A nanobody against a DUF4259 protein from Limnoglobus roseus

The surface that the nanobody covered was largely helical, rich in aromatic and aliphatic side chains, with arginines among them. It belonged to a DUF4259 domain-containing protein from Limnoglobus roseus. Every structure and outcome here reflects a computer model's view of the interface, and none was measured in a laboratory.

The target sequence was: MGSWGPEPWANDTASDWYDDLFEQTGFARRVEEAMRLDVSGDEETVRAAAYLVVVLARGTVWPGDRRAVLELAASKLQEMLDREDELDLPDHHLDRVREELQVLRDRLAGGRG

The starting nanobody, which served as the first lead, was: QVQLVESGGGLVQAGGSLRLSCAASESSFRLILVGWFRQAPGPEREFVATIVVEFGIAYYRNSVKGRFTISRDNAKNTVYLQMNNMKPEDTAVYYCAAIALPKGNLDIVYFYWGQGTQVTVSS

Backbone model:
């Protein structure tokens, strides 16, 4: 089996699955479109899309400009925190958003996901 | 060690139904993305359906849309594939594959394949 690292995406089989998923379904485009929605009207959808970026936008998994999608997700999660009073988000939701945002920031600073 | 446990395969007549299950062997992992793939005689595994588990968003191969439904039970950490109006061309070994995280850790992601379950559609 072709494998080039310890990460789950660093092998031929996993890479083929991601390629098929992203190409056949337009998955990356759909996630990016969902993240661009207004947080005040679609908070849950934006949050869901950003979470998928946290999980999947790693190494060679995400097609296109991985840094751009990480920056978009981080900006949307930061916007939720900046507008927390307006959005009336429960404290435990905010704690999760902070955790997810920290992961995104670490990856943007050169950390690996 | 975590394993995906598939069940529900078997023999069915054309037009019949089967329901496949894919469950993580341990509850300490959270399934994020689950896909069903199938391999008929021949070299290639083909995509069937996938679900984004947390949100229930599903995608299907065109040839199974309207006949197959992928769903989830987050409490049981289990994903289902309901296969209706089955056809002989659905005969294959069906595999689930999952992207999973240990609960409480967003930095580590695991990729698992199941062992496969045979589905045979006879006339």
């Amino acid at each position: 089996m072709g494998s080039w690292g310890p990460e789950p995406w660093a092998n031929d089989t996993a890479s083929d699955w991601y390629d098929d998923l992203f190409e056949q379904t337009g998955f990356a485009r759909r996630v990016e479109e969902a993240m661009r929605l207004d947080v005040s009207g679609d908070e849950e959808t934006v949050r869901a899309a950003a979470y998928l970026v946290v999980v999947l936008a790693r190494g060679t998994v995400w097609p296109g400009d991985r840094r751009a999608v990480l920056e978009l997700a981080a900006s949307k999660l930061q916007e939720m925190l900046d507008r927390e009073d307006e959005l009336d988000l429960p404290d435990h939701h905010l704690d999760r958003v902070r955790e997810e945002l920290q992961v995104l920031r670490d990856r943007l600073a050169g950390g690996r996901g | 060690q975590v394993q995906l446990v598939e069940s529900g395969g078997g023999l069915v007549q054309a037009g019949g139904s089967l329901r496949l299950s894919c469950a993580a062997s341990e509850s300490s992992f959270r399934l994020i993305l689950v896909g069903w793939f199938r391999q008929a005689p021949g070299p290639e595994r083909e995509f069937v359906a996938t679900i984004v588990v947390e949100f229930g968003i599903a995608y299907y191969r065109n040839s199974v849309k309207g006949r197959f439904t992928i769903s989830r039970d987050n409490a049981k950490n289990t994903v289902y594939l309901q296969m209706n109006n089955m056809k002989p061309e659905d005969t294959a070994v069906y595999y689930c594959a999952a992207i999973a995280l240990p609960k409480g850790n967003l930095d580590i992601v695991y990729f698992y394949w199941g062992q496969g379950t045979q589905v045979t559609v006879s006339s």

Residues are numbered sequentially along each chain, without an antibody numbering scheme. Substitutions were always in the binder, and each candidate was built on the current lead and compared with it.

The first candidate had tryptophan in place of Ile32 in CDR1 and tyrosine in place of Ala97 in CDR3. The old residues lay against the target's Val55 and Trp17, respectively. After these substitutions, the predicted affinity was lower. No reliable binding pose emerged, perhaps because the added bulk crowded the interface.

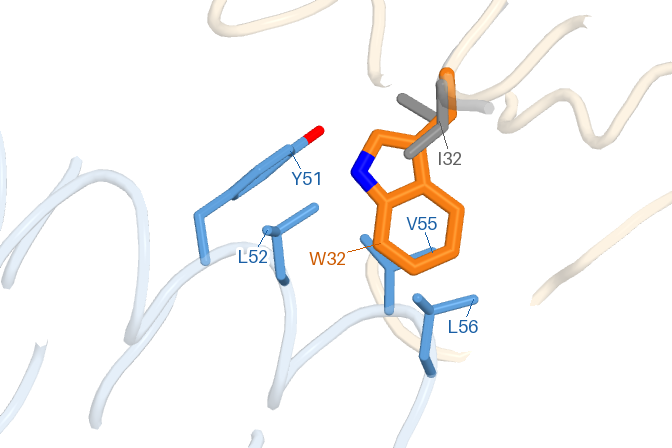
Tryptophan in place of Ile32, overlaid on the lead's pose near target Tyr51, Leu52, Val55 and Leu56, with the old side chain gray, the new one orange and target residues blue. The close-ups each come from a single predicted structure, whose polar contacts are dashed; some don't hold up in repeat predictions, and the text doesn't count them.

The second had lysine in place of Arg30 in CDR1 and aspartate in place of Tyr59 in CDR2. The arginine hydrogen-bonded to the target's Tyr51, while the tyrosine rested on the target's Thr25, Phe27 and Arg30. Following this change, the modelled complex was less stable. Its arrangement was uncertain, but a short, charged aspartate seemed a poor replacement for a ring beside phenylalanine.

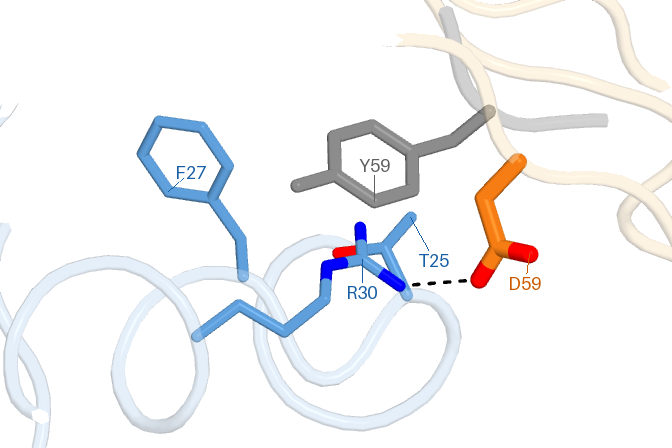
Aspartate in place of Tyr59, with target Thr25, Phe27 and Arg30.

The same two residues changed again, with isoleucine in place of Arg30 and glutamine in place of Tyr59. Owing to this pair, the complex was predicted to weaken, and the binder could not be placed with confidence. Both candidates had given up the arginine's hydrogen bond and the tyrosine's ring, and either loss might have mattered.

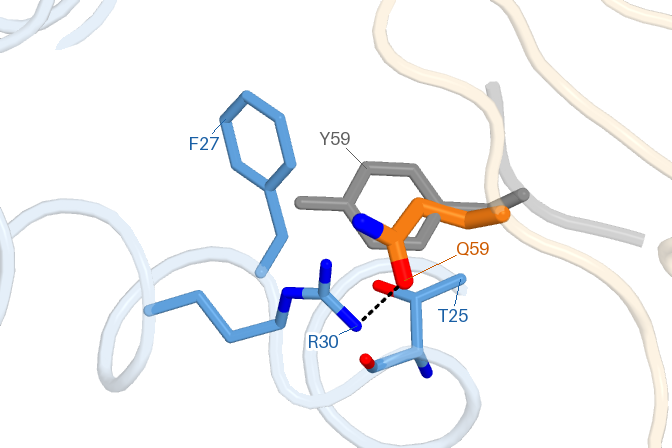
Glutamine in place of Tyr59, with target Thr25, Phe27 and Arg30.

Next came aspartate in place of Phe55 in CDR2, which touched the target's Ala48, and tyrosine in place of Val109 in CDR3, which touched the target's Pro8 and Arg58. This variant was expected to associate less readily than the current lead. Its pose was unresolved. Putting a charge at a nonpolar contact could have been costly, as could fitting in a rigid ring.

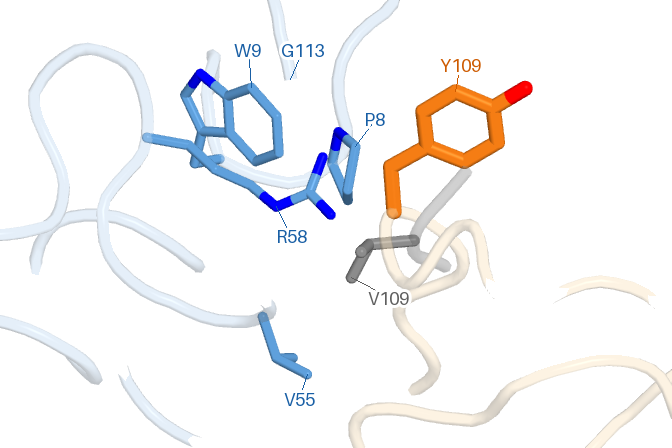
Tyrosine in place of Val109, overlaid on the lead's pose near target Pro8, Trp9, Val55 and Arg58.

The fifth candidate carried isoleucine in place of Val52 in CDR2 and serine in place of Asp107 in CDR3. The valine sat against the target's Phe27 and Leu52, and the aspartate made a backbone hydrogen bond with the target's Arg58. The computed effect on binding was unfavorable. No dependable contacts were obtained, though removing a negative charge near an arginine was one possible cause.

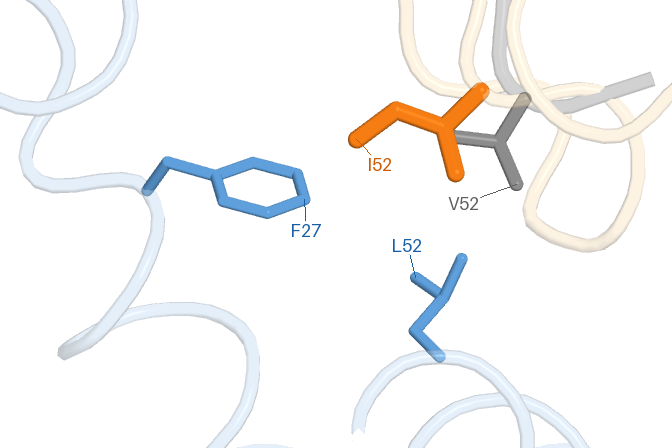
Isoleucine in place of Val52, with target Phe27 and Leu52.

Isoleucine in place of Val52 was then paired with glycine in place of Arg30, the hydrogen-bonding partner of the target's Tyr51. After these substitutions, the predicted affinity fell, again without a trustworthy pose. Glycine might have loosened CDR1, but the isoleucine could not be cleared of blame.

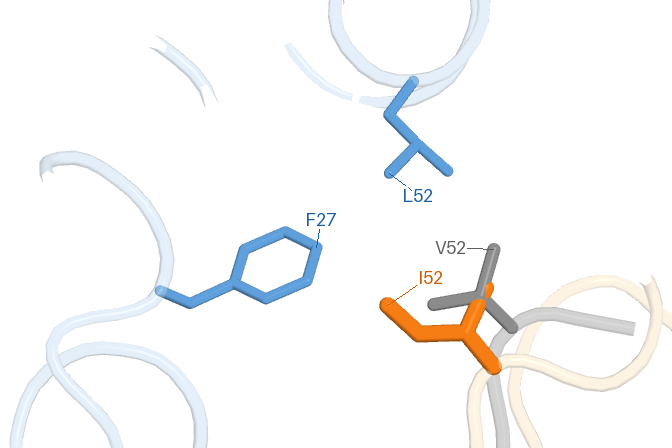
Isoleucine in place of Val52, beside target Phe27 and Leu52.

The seventh had alanine in place of Gly35 in CDR1, which only grazed the target's Trp17, and alanine in place of Val109, the neighbor of target Pro8 and Arg58. Following this change, the modelled complex lost stability and had no well-defined geometry. Trimming the valine may have sacrificed packing, or the methyl group at 35 may have lacked room.

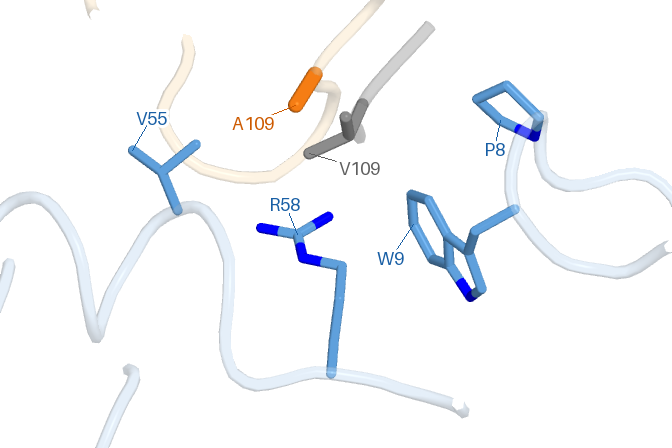
Alanine in place of Val109, with target Pro8, Trp9, Val55 and Arg58.

The eighth put lysine in place of Val52, against the target's Phe27 and Leu52, and lysine in place of Tyr110 in CDR3, which brushed the target's Pro8. Owing to these substitutions, the complex weakened in the prediction. The pose was unsettled, though burying a charge on that hydrophobic patch was a plausible penalty.

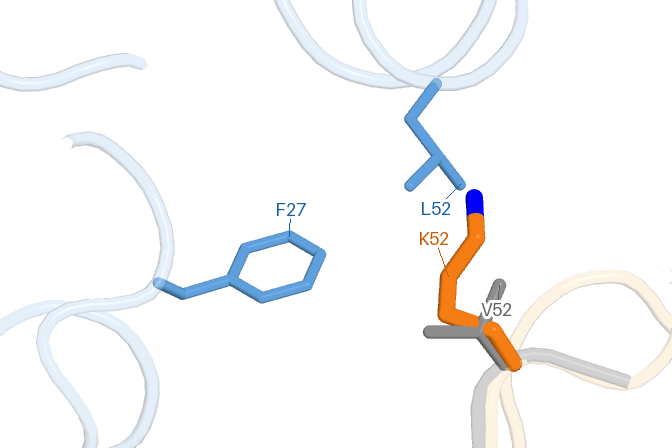
Lysine in place of Val52, overlaid on the lead's pose near target Phe27 and Leu52.

The ninth had tryptophan in place of Leu106 and methionine in place of Val109, both in CDR3. The leucine touched the target's Val103 and made a backbone hydrogen bond with its Arg58, and the valine met its Pro8 and Arg58. This variant was predicted to associate far more readily, and it became the current lead.

Trp106 kept the leucine's contacts and spread across the target's Tyr51, Val54, Val55, Glu99 and Glu100, adding a hydrogen bond to Glu99 and a backbone one with target Arg107. Met109 reached the target's Trp9 and Tyr18. Elsewhere, binder Leu33 met target Leu52, and framework Arg45 gained a salt bridge with target Asp20 and a backbone hydrogen bond with target Gln24, while binder Tyr59 left target Arg30. The indole, broad and able to donate a hydrogen bond, appeared to suit a partly oily, partly acidic site, although the credit belonged to the pair.

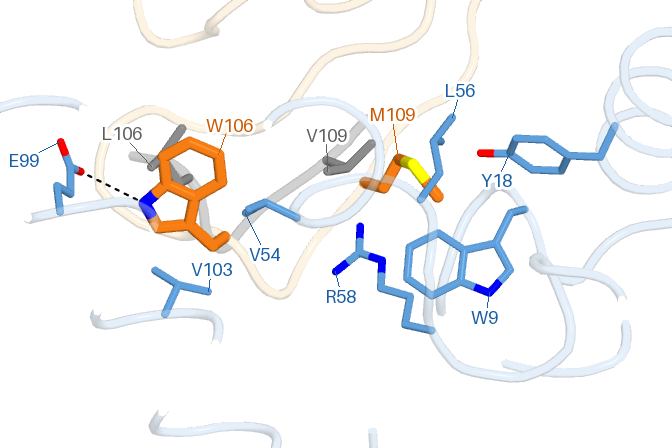
Tryptophan in place of Leu106 and methionine in place of Val109, with target Trp9, Tyr18, Val54, Arg58, Glu99 and Val103.

On that background came isoleucine in place of Val52, which now lay against the target's Tyr51 and Leu52, and phenylalanine in place of Ala97, which touched its Trp17. The computed effect on binding was favorable, and both were carried forward. Ile52 kept the same partners, and Phe97 merely skimmed the target's Leu21. Binder Phe47 gained target Gln24, and Tyr59 traded target Leu52 for Arg30, while Phe111 lost target Ala14. These shifts offered no clear explanation. Since isoleucine at 52 had also appeared in losing candidates, its value may have depended on its surroundings.

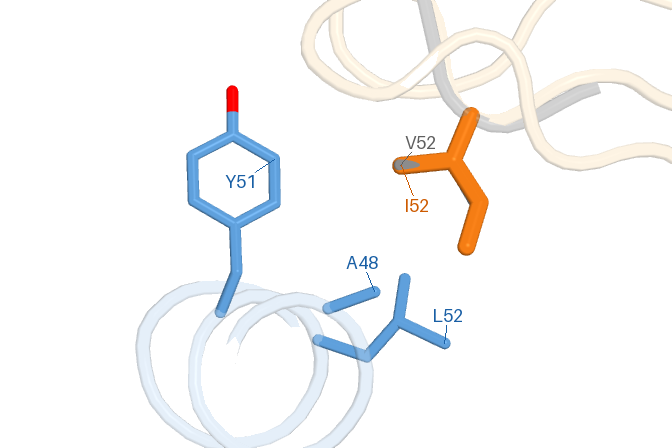
Isoleucine in place of Val52, with target Ala48, Tyr51 and Leu52.

The eleventh had phenylalanine in place of Leu31 in CDR1 and glutamate in place of Asp107. The leucine scarcely reached the target's Tyr51. The aspartate had its backbone hydrogen bond with target Arg58 and, by now, a salt bridge with target Arg107. After these substitutions, the predicted affinity was higher, and this candidate became the current lead. The contacts were unchanged and did not account for the gain, though the longer glutamate might have reached the arginine more comfortably.

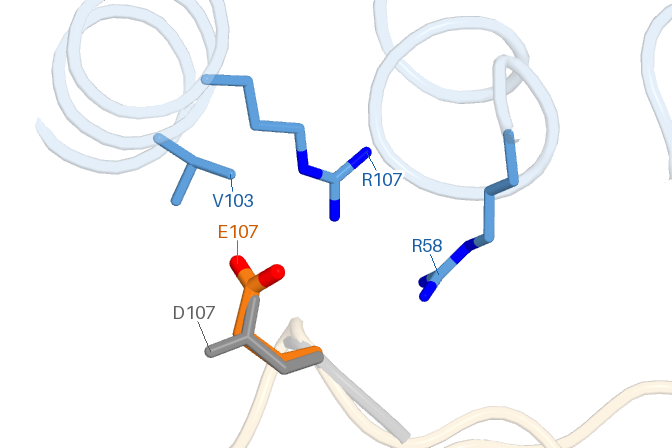
Glutamate in place of Asp107, with target Arg58, Val103 and Arg107.

The twelfth put leucine in place of Glu54 in CDR2 and glutamine in place of Phe97. The glutamate leaned on the target's Tyr51 and formed a salt bridge with its Arg96, whereas the phenylalanine lightly touched its Leu21. Following this change, the modelled complex was much less stable, with no credible pose. Leucine could not have kept the salt bridge, and glutamine might also have disturbed packing within the binder.

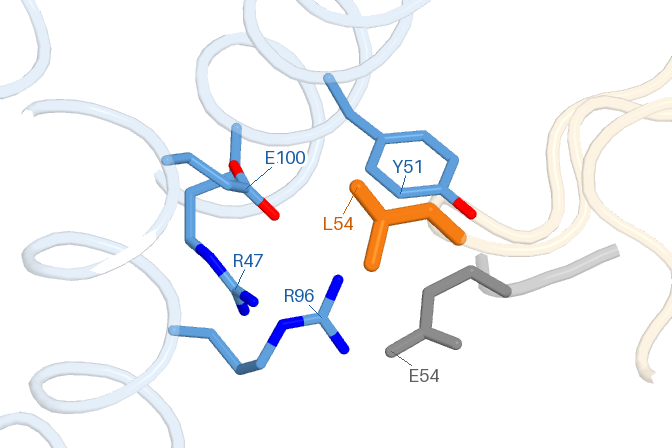
Leucine in place of Glu54, overlaid on the lead's pose near target Arg47, Tyr51, Arg96 and Glu100.

Then came tyrosine in place of Arg30, which now sat near the like-charged target Arg96, and glutamate in place of Met109, which nestled against the target's Tyr18, Val55 and Arg58. Owing to this pair, the complex was predicted to weaken sharply, and no firm pose was found. A carboxylate in largely nonpolar surroundings might have outweighed any relief of repulsion. Still, every candidate that replaced the binder's Arg30 had lost ground.

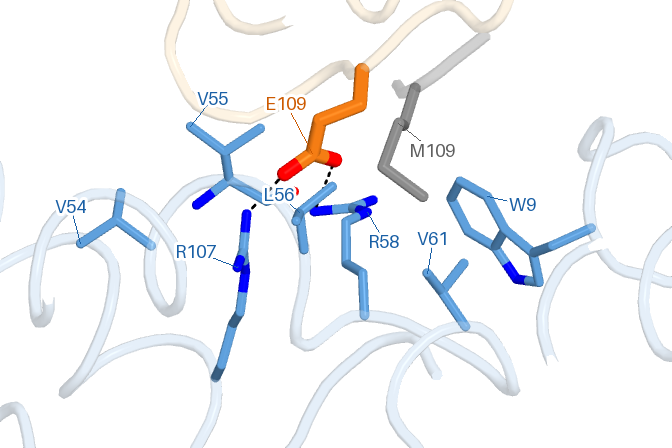
Glutamate in place of Met109, with target Trp9, Val55, Arg58 and Val61.

The fourteenth had glycine in place of Phe55, which covered the target's Glu44, Arg47, Ala48 and Tyr51, and tyrosine in place of Phe111 in CDR3, which lay against its Trp17 and Tyr18. This variant was expected to associate far less readily. Its placement was unreliable, but glycine removed a whole ring's worth of contact, and the new hydroxyl might have been awkward to bury.

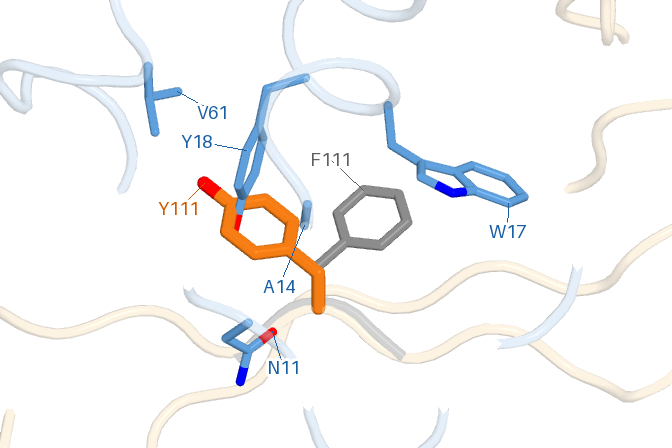
Tyrosine in place of Phe111, overlaid on the lead's pose near target Ala14, Trp17 and Tyr18.

In CDR1, the next candidate had valine in place of Ile32, which touched the target's Tyr51 and Val55, and tryptophan in place of Leu33, which touched its Phe27 and Leu52. The computed effect on binding was strongly unfavorable, and the model settled on no convincing arrangement. Shrinking one side chain and enlarging its neighbor may have spoiled a close fit.

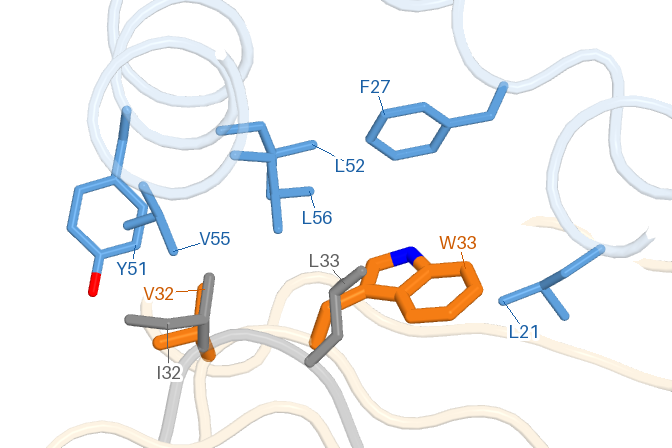
Valine in place of Ile32 and tryptophan in place of Leu33, with target Phe27, Tyr51, Leu52 and Val55.

The sixteenth restored leucine in place of Trp106 and valine in place of Met109. The tryptophan spanned the target's surface from Tyr51 to Glu99 and Val103, and the methionine met its Tyr18, Val55 and Arg58. After these substitutions, the predicted affinity was far lower. Leu106 retained only the backbone hydrogen bond with target Arg58, and Val109 touched only that arginine. Binder Arg30 regained its hydrogen bond to target Tyr51, but Ile52 and Glu54 slipped off that ring, and Thr50 left target Phe27. The larger pair thus seemed to steady the interface well beyond CDR3.

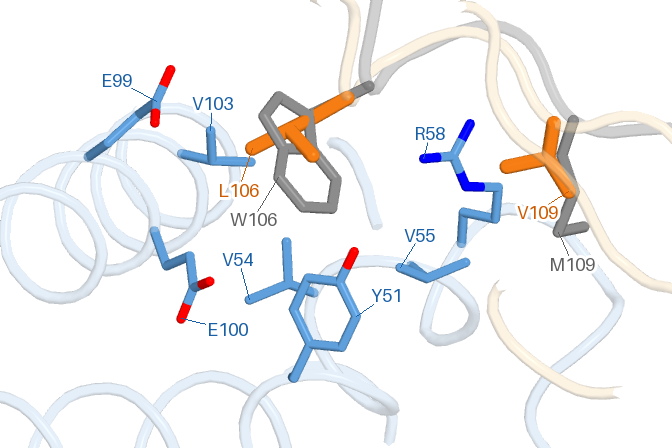
Leucine in place of Trp106 and valine in place of Met109, with target Tyr51, Val55, Arg58, Glu99 and Val103.

The best design overall was the eleventh candidate, which carried Phe31, Ile52, Phe97, Trp106, Glu107 and Met109. Its interface was modelled with confidence, and it was predicted to bind far better than the starting nanobody.

Its sequence was: QVQLVESGGGLVQAGGSLRLSCAASESSFRFILVGWFRQAPGPEREFVATIIVEFGIAYYRNSVKGRFTISRDNAKNTVYLQMNNMKPEDTAVYYCFAIALPKGNWEIMYFYWGQGTQVTVSS

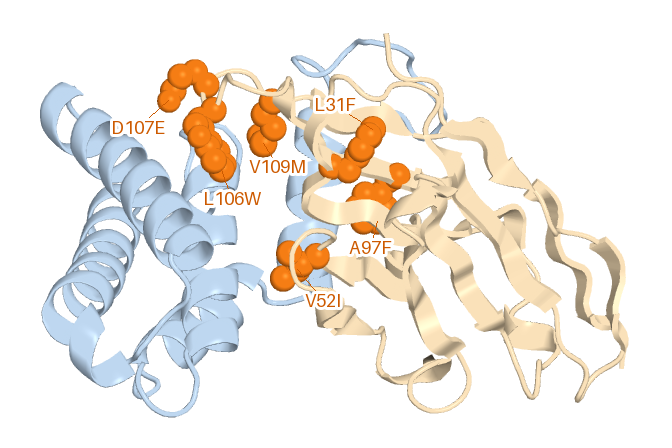
The whole final complex, with the target pale blue, the binder pale orange and side chains that differ from the start as orange spheres.

What the predictions favored most clearly was tryptophan at binder position 106, between the target's Tyr51, Val55, Glu99 and Val103, together with flexible, nonpolar methionine at 109, beside target Tyr18 and Arg58. They also favored medium-sized aliphatic side chains at binder positions 32, 33 and 52, over the target's Phe27, Tyr51, Leu52 and Val55. Aromatic rings were preferred at binder 55, 59 and 111, with Phe111 joining framework Phe37 and Trp113 around target Trp17. Acidic residues at binder 54 and 107 complemented the target's Arg96 and Arg107.

The predictions argued against putting charges on the hydrophobic patches, stripping away contacting rings, forcing tryptophan into binder 32 or 33, and replacing the binder's Arg30. Because substitutions always came in pairs, these preferences remained inferences about any single position.